User: A phenylalanine sits among charged residues on a helical stretch of RAB6-interacting golgin from Saliceae. I have a nanobody to pair with this target, with both chains numbered sequentially.

Target: MMMCIMDVKHVARRSSLGSLRRRRMCRQKRKNSERKLSRSIEKIRADMVEISEGQKRIRQGQMEVREKFEEISVEAAKLKEETSQICKQSAANQLRLDLMFEIVKARSEKDSAKDAFLTQKLRDLMAKQNMSKTQVV

Starting nanobody: EVQLVESGGGQVETGGSLRLSCQASGSVSTIYLMAWFRQRPGKEREFVATIDVGDGSTTYGSSVKGRFTISRDNAKSTVYLQMNSLKPEDTAVYYCYAYRIRGSSWGQGTQVTVSS

Folding the sequences together gives this model.
């Protein structure tokens, strides 16, 4: 420490042995302070390693959660696409059924123009659906 | 339900032109196609023209092909029938028709008279 300053005025005629003992004691106190500081630095380094290892475990856990979220997102996209295809097929089936009902109704009402028109639309729709079925998968 | 209101009918001389309009209201999102039919005096109702709501494709009866044009304004849910080169045999009541999810809707009809 810088506090090892001696009052030179009062030690001029004293034995130089007394002055040497004070200097030696001052050097020893400074050596002990440096050793304490070095141990404190090593403890701080050890604590920083422990914090770094904890942060690494946290980052690994975050990565595992992210990977699970990505897996779920992929499965959700697959389900959404499959649902969309089922909805399209269901809508096409509903249109065919609605045409069949309207054709039967037109025949019961003896509306021959409506019957002929809707019958042709049903034939066109069935031709399109058969082409789509042969192209699926 | 869907309501159909026709307009634009009237009297015109041979060779003249008319444009019919059919405005759909109500559950218009359920309409698959719209069409025009006509009934001439003493005759059964007959097909004139149709337009598919999805892809806009059109089909015409043989007696009107090349003279009549069907078109649609999607924003207004309105279908038009442009009738050109009109003949006396085109004199009829013209009906708007909509085919929809739960059946059919007809308009009240509009009279078209073509004088010689």
């Amino acid at each position: 420490m810088m506090m090892c300053i001696m009052d030179v005025k009062h030690v001029a005629r004293r034995s130089s042995l007394g002055s040497l003992r004070r200097r030696r004691m001052c050097r020893q106190k400074r050596k002990n302070s440096e050793r304490k500081l070095s141990r404190s630095i090593e403890k701080i380094r050890a604590d920083m390693v422990e914090i770094s290892e904890g942060q690494k475990r946290i980052r690994q856990g975050q990565m595992e959660v992210r990977e699970k979220f990505e897996e779920i997102s992929v499965e959700a996209a697959k389900l959404k696409e499959e649902t969309s295809q089922i909805c399209k097929q269901s809508a096409a089936n509903q249109l065919r059924l609605d045409l069949m009902f309207e054709i039967v109704k037109a025949r019961s009402e003896k509306d021959s123009a409506k019957d002929a028109f809707l019958t042709q639309k049903l034939r066109d729709l069935m031709a399109k659906q058969n082409m789509s079925k042969t192209q699926v998968v | 339900e869907v309501q159909l209101v026709e307009s634009g009918g009237g009297q015109v001389e041979t060779g003249g032109s008319l444009r019919l309009s059919c405005q759909a209201s109500g559950s218009v999102s359920t309409i698959y196609l719209m069409a025009w039919f006509r009934q001439r005096p003493g005759k059964e109702r007959e097909f004139v023209a149709t337009i598919d709501v999805g892809d806009g494709s059109t089909t015409y009866g043989s007696s009107v092909k090349g003279r009549f044009t069907i078109s649609r304004d999607n924003a207004k849910s309105t279908v038009y029938l442009q009738m050109n080169s009109l003949k006396p045999e085109d004199t009829a009541v013209y009906y708007c028709y909509a085919y929809r999810i739960r059946g059919s809707s007809w308009g009240q009809g509009t009279q078209v008279t073509v004088s010689s």

Reply: Every structure and outcome here is computed, and none comes from an experiment. The starting nanobody has no reliable modelled position on the target. Each variant is compared with the current lead, initially this sequence.

User: Does S104N, in the binder's CDR3, hurt binding?

Reply: Yes, it is predicted to hurt, so the start remains the lead. Asparagine is a larger polar group than serine, but neither version docks convincingly, so contacts cannot explain the drop.

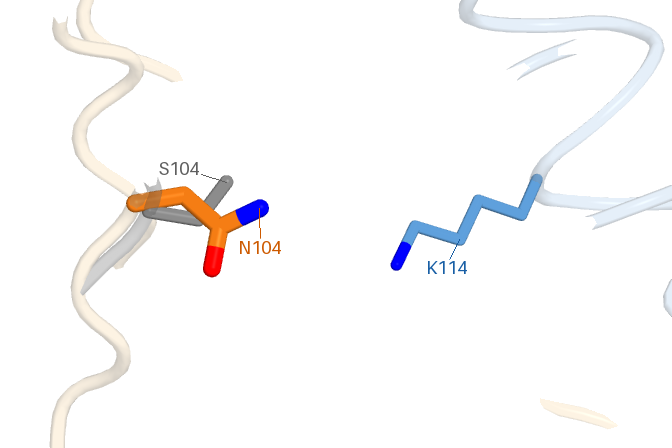
S104N near target K114, with the old binder overlaid on the new pose, the old side chain gray, the new one orange and target residues blue. These views use one predicted model apiece and draw its polar contacts as dashes; a bond that most other predictions lack is treated as absent in the text.

User: Does G103D+S104A bind less or more avidly?

Reply: Less avidly, by prediction. It adds a charge to CDR3 and removes a hydroxyl, but the placement stays uncertain and neither swap can be singled out.

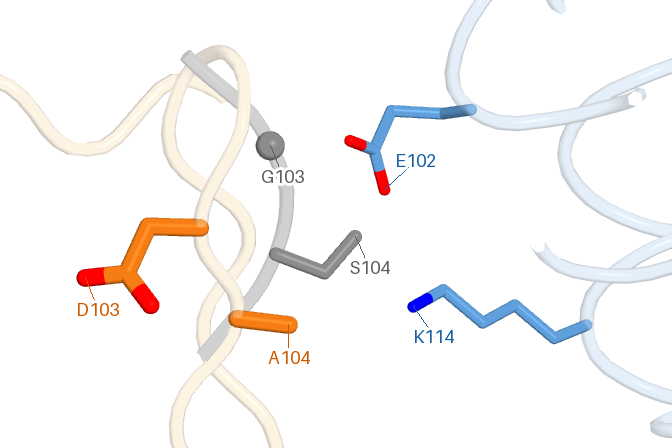
G103D+S104A with target E102 and K114.

User: Does D55Y tend to improve or spoil binding?

Reply: It is expected to spoil it. An aromatic ring replaces an acid in CDR2, again without a trustworthy pose to interpret.

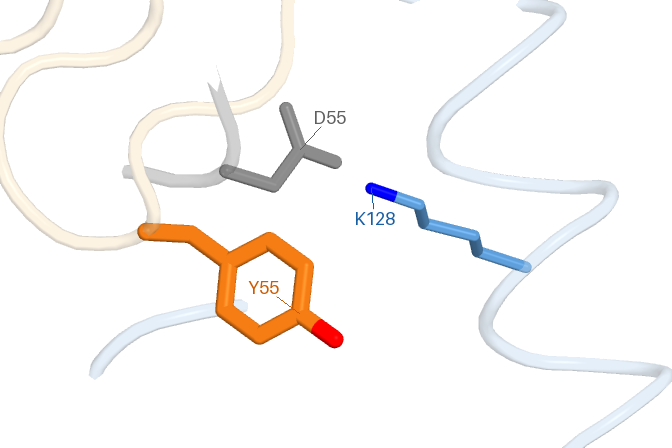
D55Y with target K128.

User: Which way does binding move with T50S+R100Y?

Reply: Upward: predicted binding improves, and this becomes the current lead. A credible pose appears, with the smaller S50 in CDR2 resting against target F117. Y100 in CDR3 makes no lasting target contact, though it could influence the loop's shape. The credit belongs to the pair.

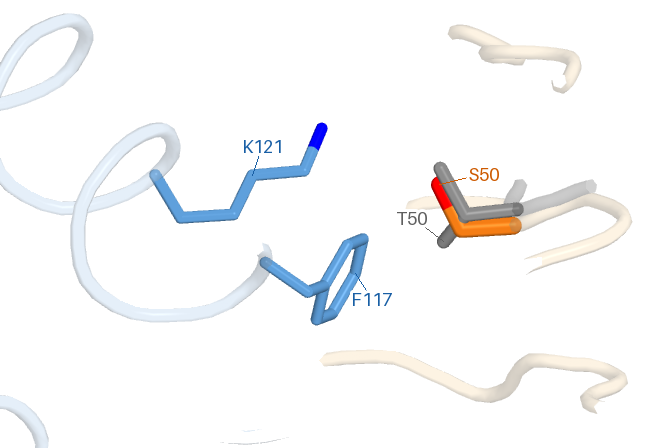
T50S with target F117 and K121.

User: Does S104A on its own hurt the new lead?

Reply: No, predicted binding is essentially unchanged. Binder S104 hydrogen-bonds to target E102 and K114, whereas alanine simply leans against E102. Those bonds seem dispensable, but with no gain, serine stays.

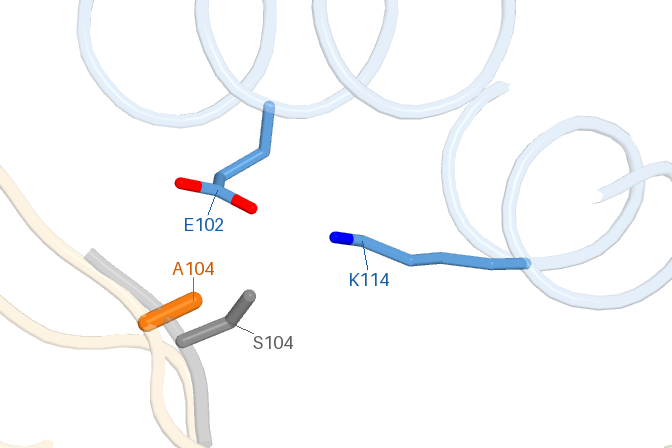
S104A with target E102 and K114.

User: Does L33F, in CDR1, bind less or more avidly?

Reply: Less avidly in the model. Binder L33 lies against target F117 and K121, while phenylalanine keeps only K121. Hydrogen bonds form from binder S50 to K121 and from binder Y99 to the backbone of target D98, but binder Y32 stops packing against D98. The ring may unsettle its neighbours.

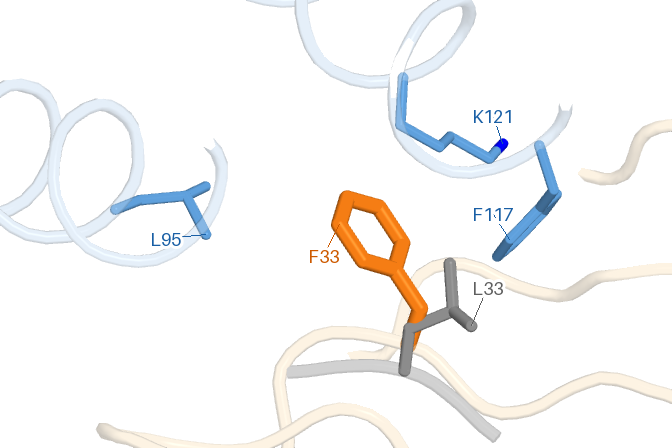
L33F with target L95, F117 and K121.

User: Does L33F+M34V improve or spoil binding?

Reply: It is predicted to spoil it. F33 now reaches target L99, F117, L118 and K121, and neither residue at binder position 34 holds a contact. Binder A35 meets F117, while E44 and S50 hydrogen-bond to target S112 and K121 respectively. However, binder Y32 loses both its packing and its bond to D98, and T59 loses its bond to K121. Both F33 variants disturb Y32, which may outweigh their gains.

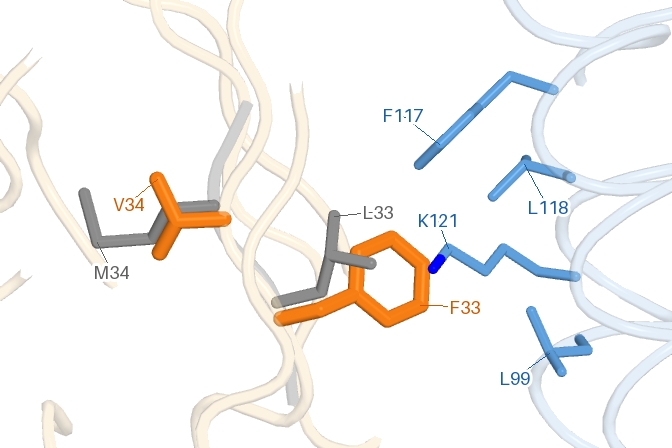
L33F+M34V with target L99, F117, L118 and K121.

User: What is the direction for L33Y+T59W?

Reply: Downward: computed binding deteriorates. Bulky rings replace L33, which touches target F117 and K121, and CDR2's T59, which hydrogen-bonds to K121. No dependable pose remains. Crowding is plausible, though either swap could be responsible.

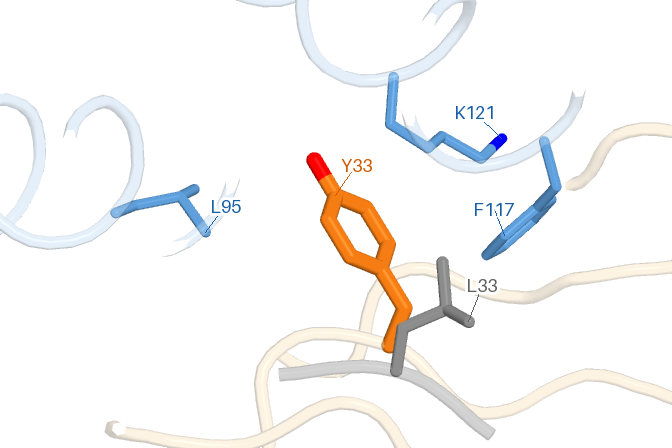
L33Y with target L95, F117 and K121.

User: Does Y32L, in CDR1, hurt binding?

Reply: Yes, the predicted loss is large. Binder Y32 lies against target L95 and D98 and hydrogen-bonds to D98. Leucine is hydrophobic but lacks both ring and hydroxyl, and the model can no longer place the binder with confidence.

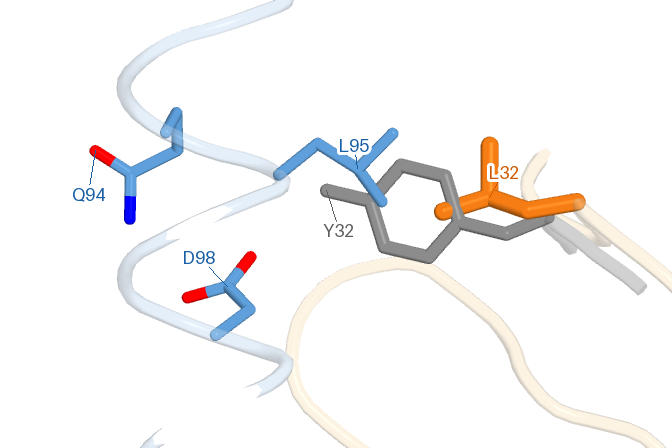
Y32L with target Q94, L95 and D98.

User: Does Y32F bind less or more avidly?

Reply: Far less avidly, by prediction, and the pose is again uncertain. Phenylalanine lacks only tyrosine's hydroxyl, which suggests that the hydrogen bond to target D98 matters greatly.

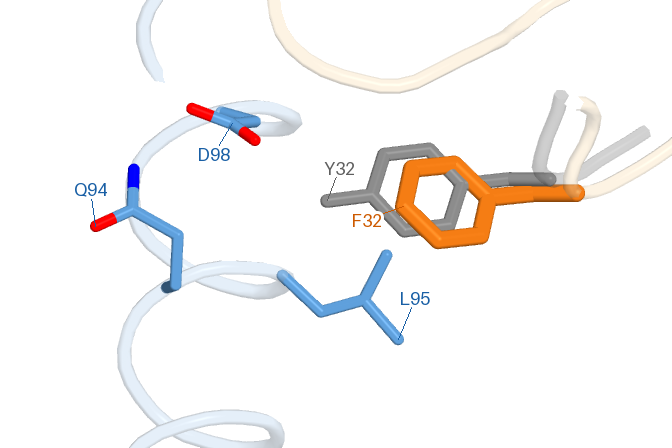
Y32F with target Q94, L95 and D98.

User: Does Y32N improve or spoil things?

Reply: It is expected to spoil binding badly, leaving no settled pose. Asparagine can donate a hydrogen bond, but probably lacks the reach and surface to cover target L95 while engaging D98. The lead keeps Y32.

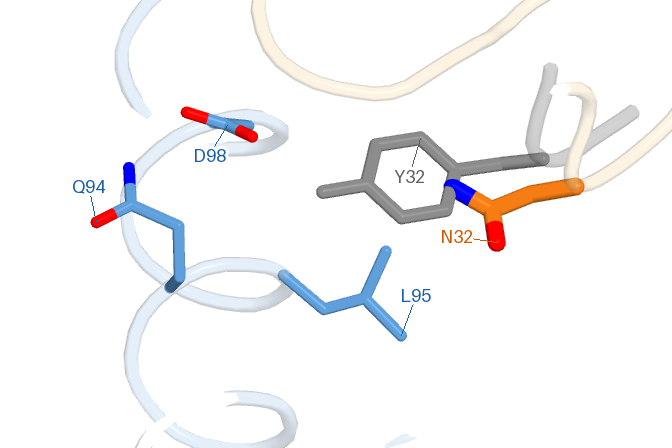
Y32N with target Q94, L95 and D98.

User: Which way does D52S+I101R move binding?

Reply: Neither way in the prediction, so the lead stands. Position 52 in CDR2 has no persistent contact before or after. In CDR3, I101 only grazes target D98, while the longer arginine rests on Q94. Binder T59 loses its bond to K121, with no evident net cost.

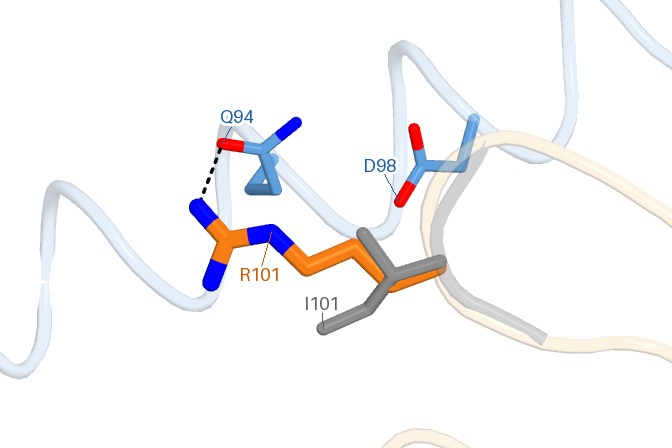
I101R with target Q94 and D98.

User: Does Y99F, in CDR3, hurt binding?

Reply: No, it is predicted to help greatly, and it joins the current lead. Both rings nestle against target L95, D98, L99 and E102. Tyrosine's hydrogen bonds to the backbone of L95 and L99 disappear, as does binder T59's bond to K121, so the contacts alone do not explain the gain. Perhaps a hydroxyl is awkward to bury beside leucines, against a helix whose backbone already bonds with itself.

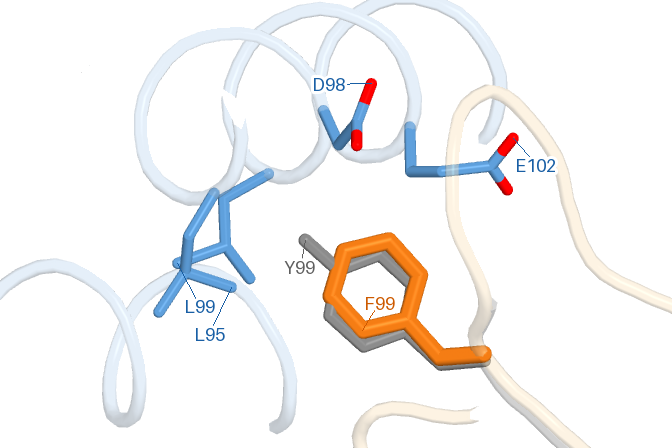
Y99F with target L95, D98, L99 and E102.

User: On that lead, does Y32I bind less or more avidly?

Reply: Less avidly, the model says. Isoleucine still touches target L95 but gives up tyrosine's packing and hydrogen bond with D98. This again suggests that a purely hydrophobic side chain does only part of the job.

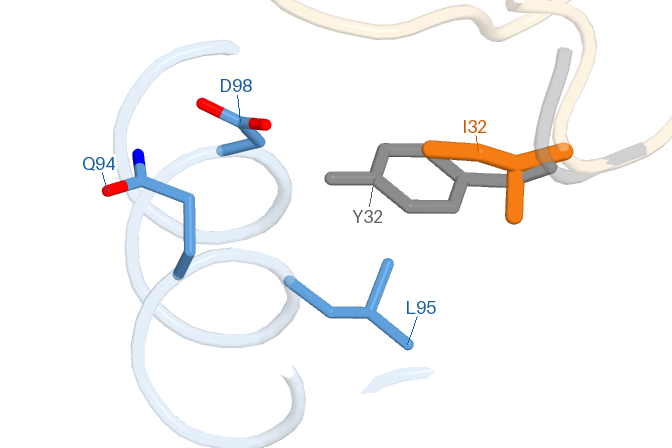
Y32I with target Q94, L95 and D98.

User: Does R102T, in CDR3, improve or spoil binding?

Reply: It seems to do neither in the prediction. Binder residue 102 hydrogen-bonds to target D98 through its own backbone, which threonine does too, so the side chain appears to matter little. The lead keeps arginine.

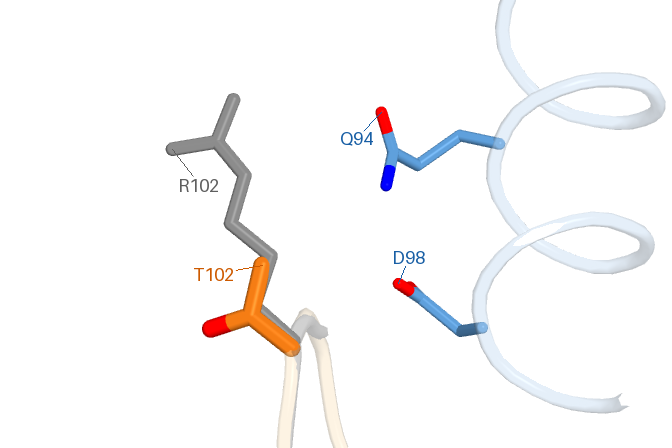
R102T with target Q94 and D98.

User: And the direction for Y32W+D52Q?

Reply: No directional change is predicted, and neither swap is kept. Tryptophan preserves the L95 and D98 packing and the D98 hydrogen bond, and also reaches target Q94. Binder D52, which in this lead forms a salt bridge with K121, becomes a glutamine that merely brushes it. Binder W106 replaces F37 against target K114. Tryptophan's ring NH plausibly stands in for the hydroxyl, though the swaps could be offsetting each other.

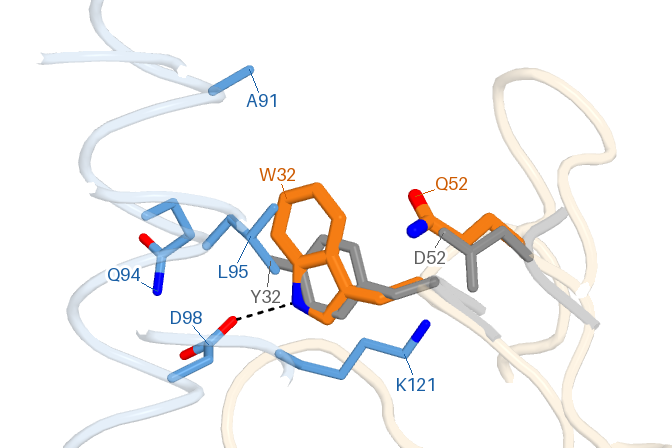
Y32W+D52Q with target A91, Q94, L95, D98 and K121.

User: Which design comes out best, and what does this target want?

Reply: The best carries T50S+Y99F+R100Y. Its predicted binding is far better than the start's, with moderate confidence in the interface.

Final nanobody: EVQLVESGGGQVETGGSLRLSCQASGSVSTIYLMAWFRQRPGKEREFVASIDVGDGSTTYGSSVKGRFTISRDNAKSTVYLQMNSLKPEDTAVYYCYAFYIRGSSWGQGTQVTVSS

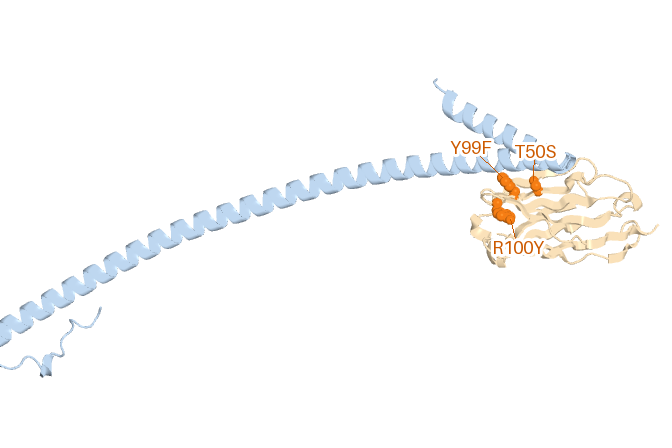
The final complex, with the target pale blue, the binder pale orange and side chains changed from the start as orange spheres.

The predictions favor two anchors around target L95 and D98: an aromatic hydrogen-bond donor at binder position 32, and phenylalanine over tyrosine at 99. Target F117 is covered by binder L33, S50 and the framework rings F37 and F47, with leucine preferred to the aromatics tried at 33.

Around these, binder R45 and D52 form salt bridges with target D111 and K121, and Y97 lies against K114, though none is tested alone. Binder positions 102 and 104 tolerate threonine and alanine respectively. The models argue against removing the ring or donor at 32, adding bulk at 33, or assuming that extra hydrogen bonds always help.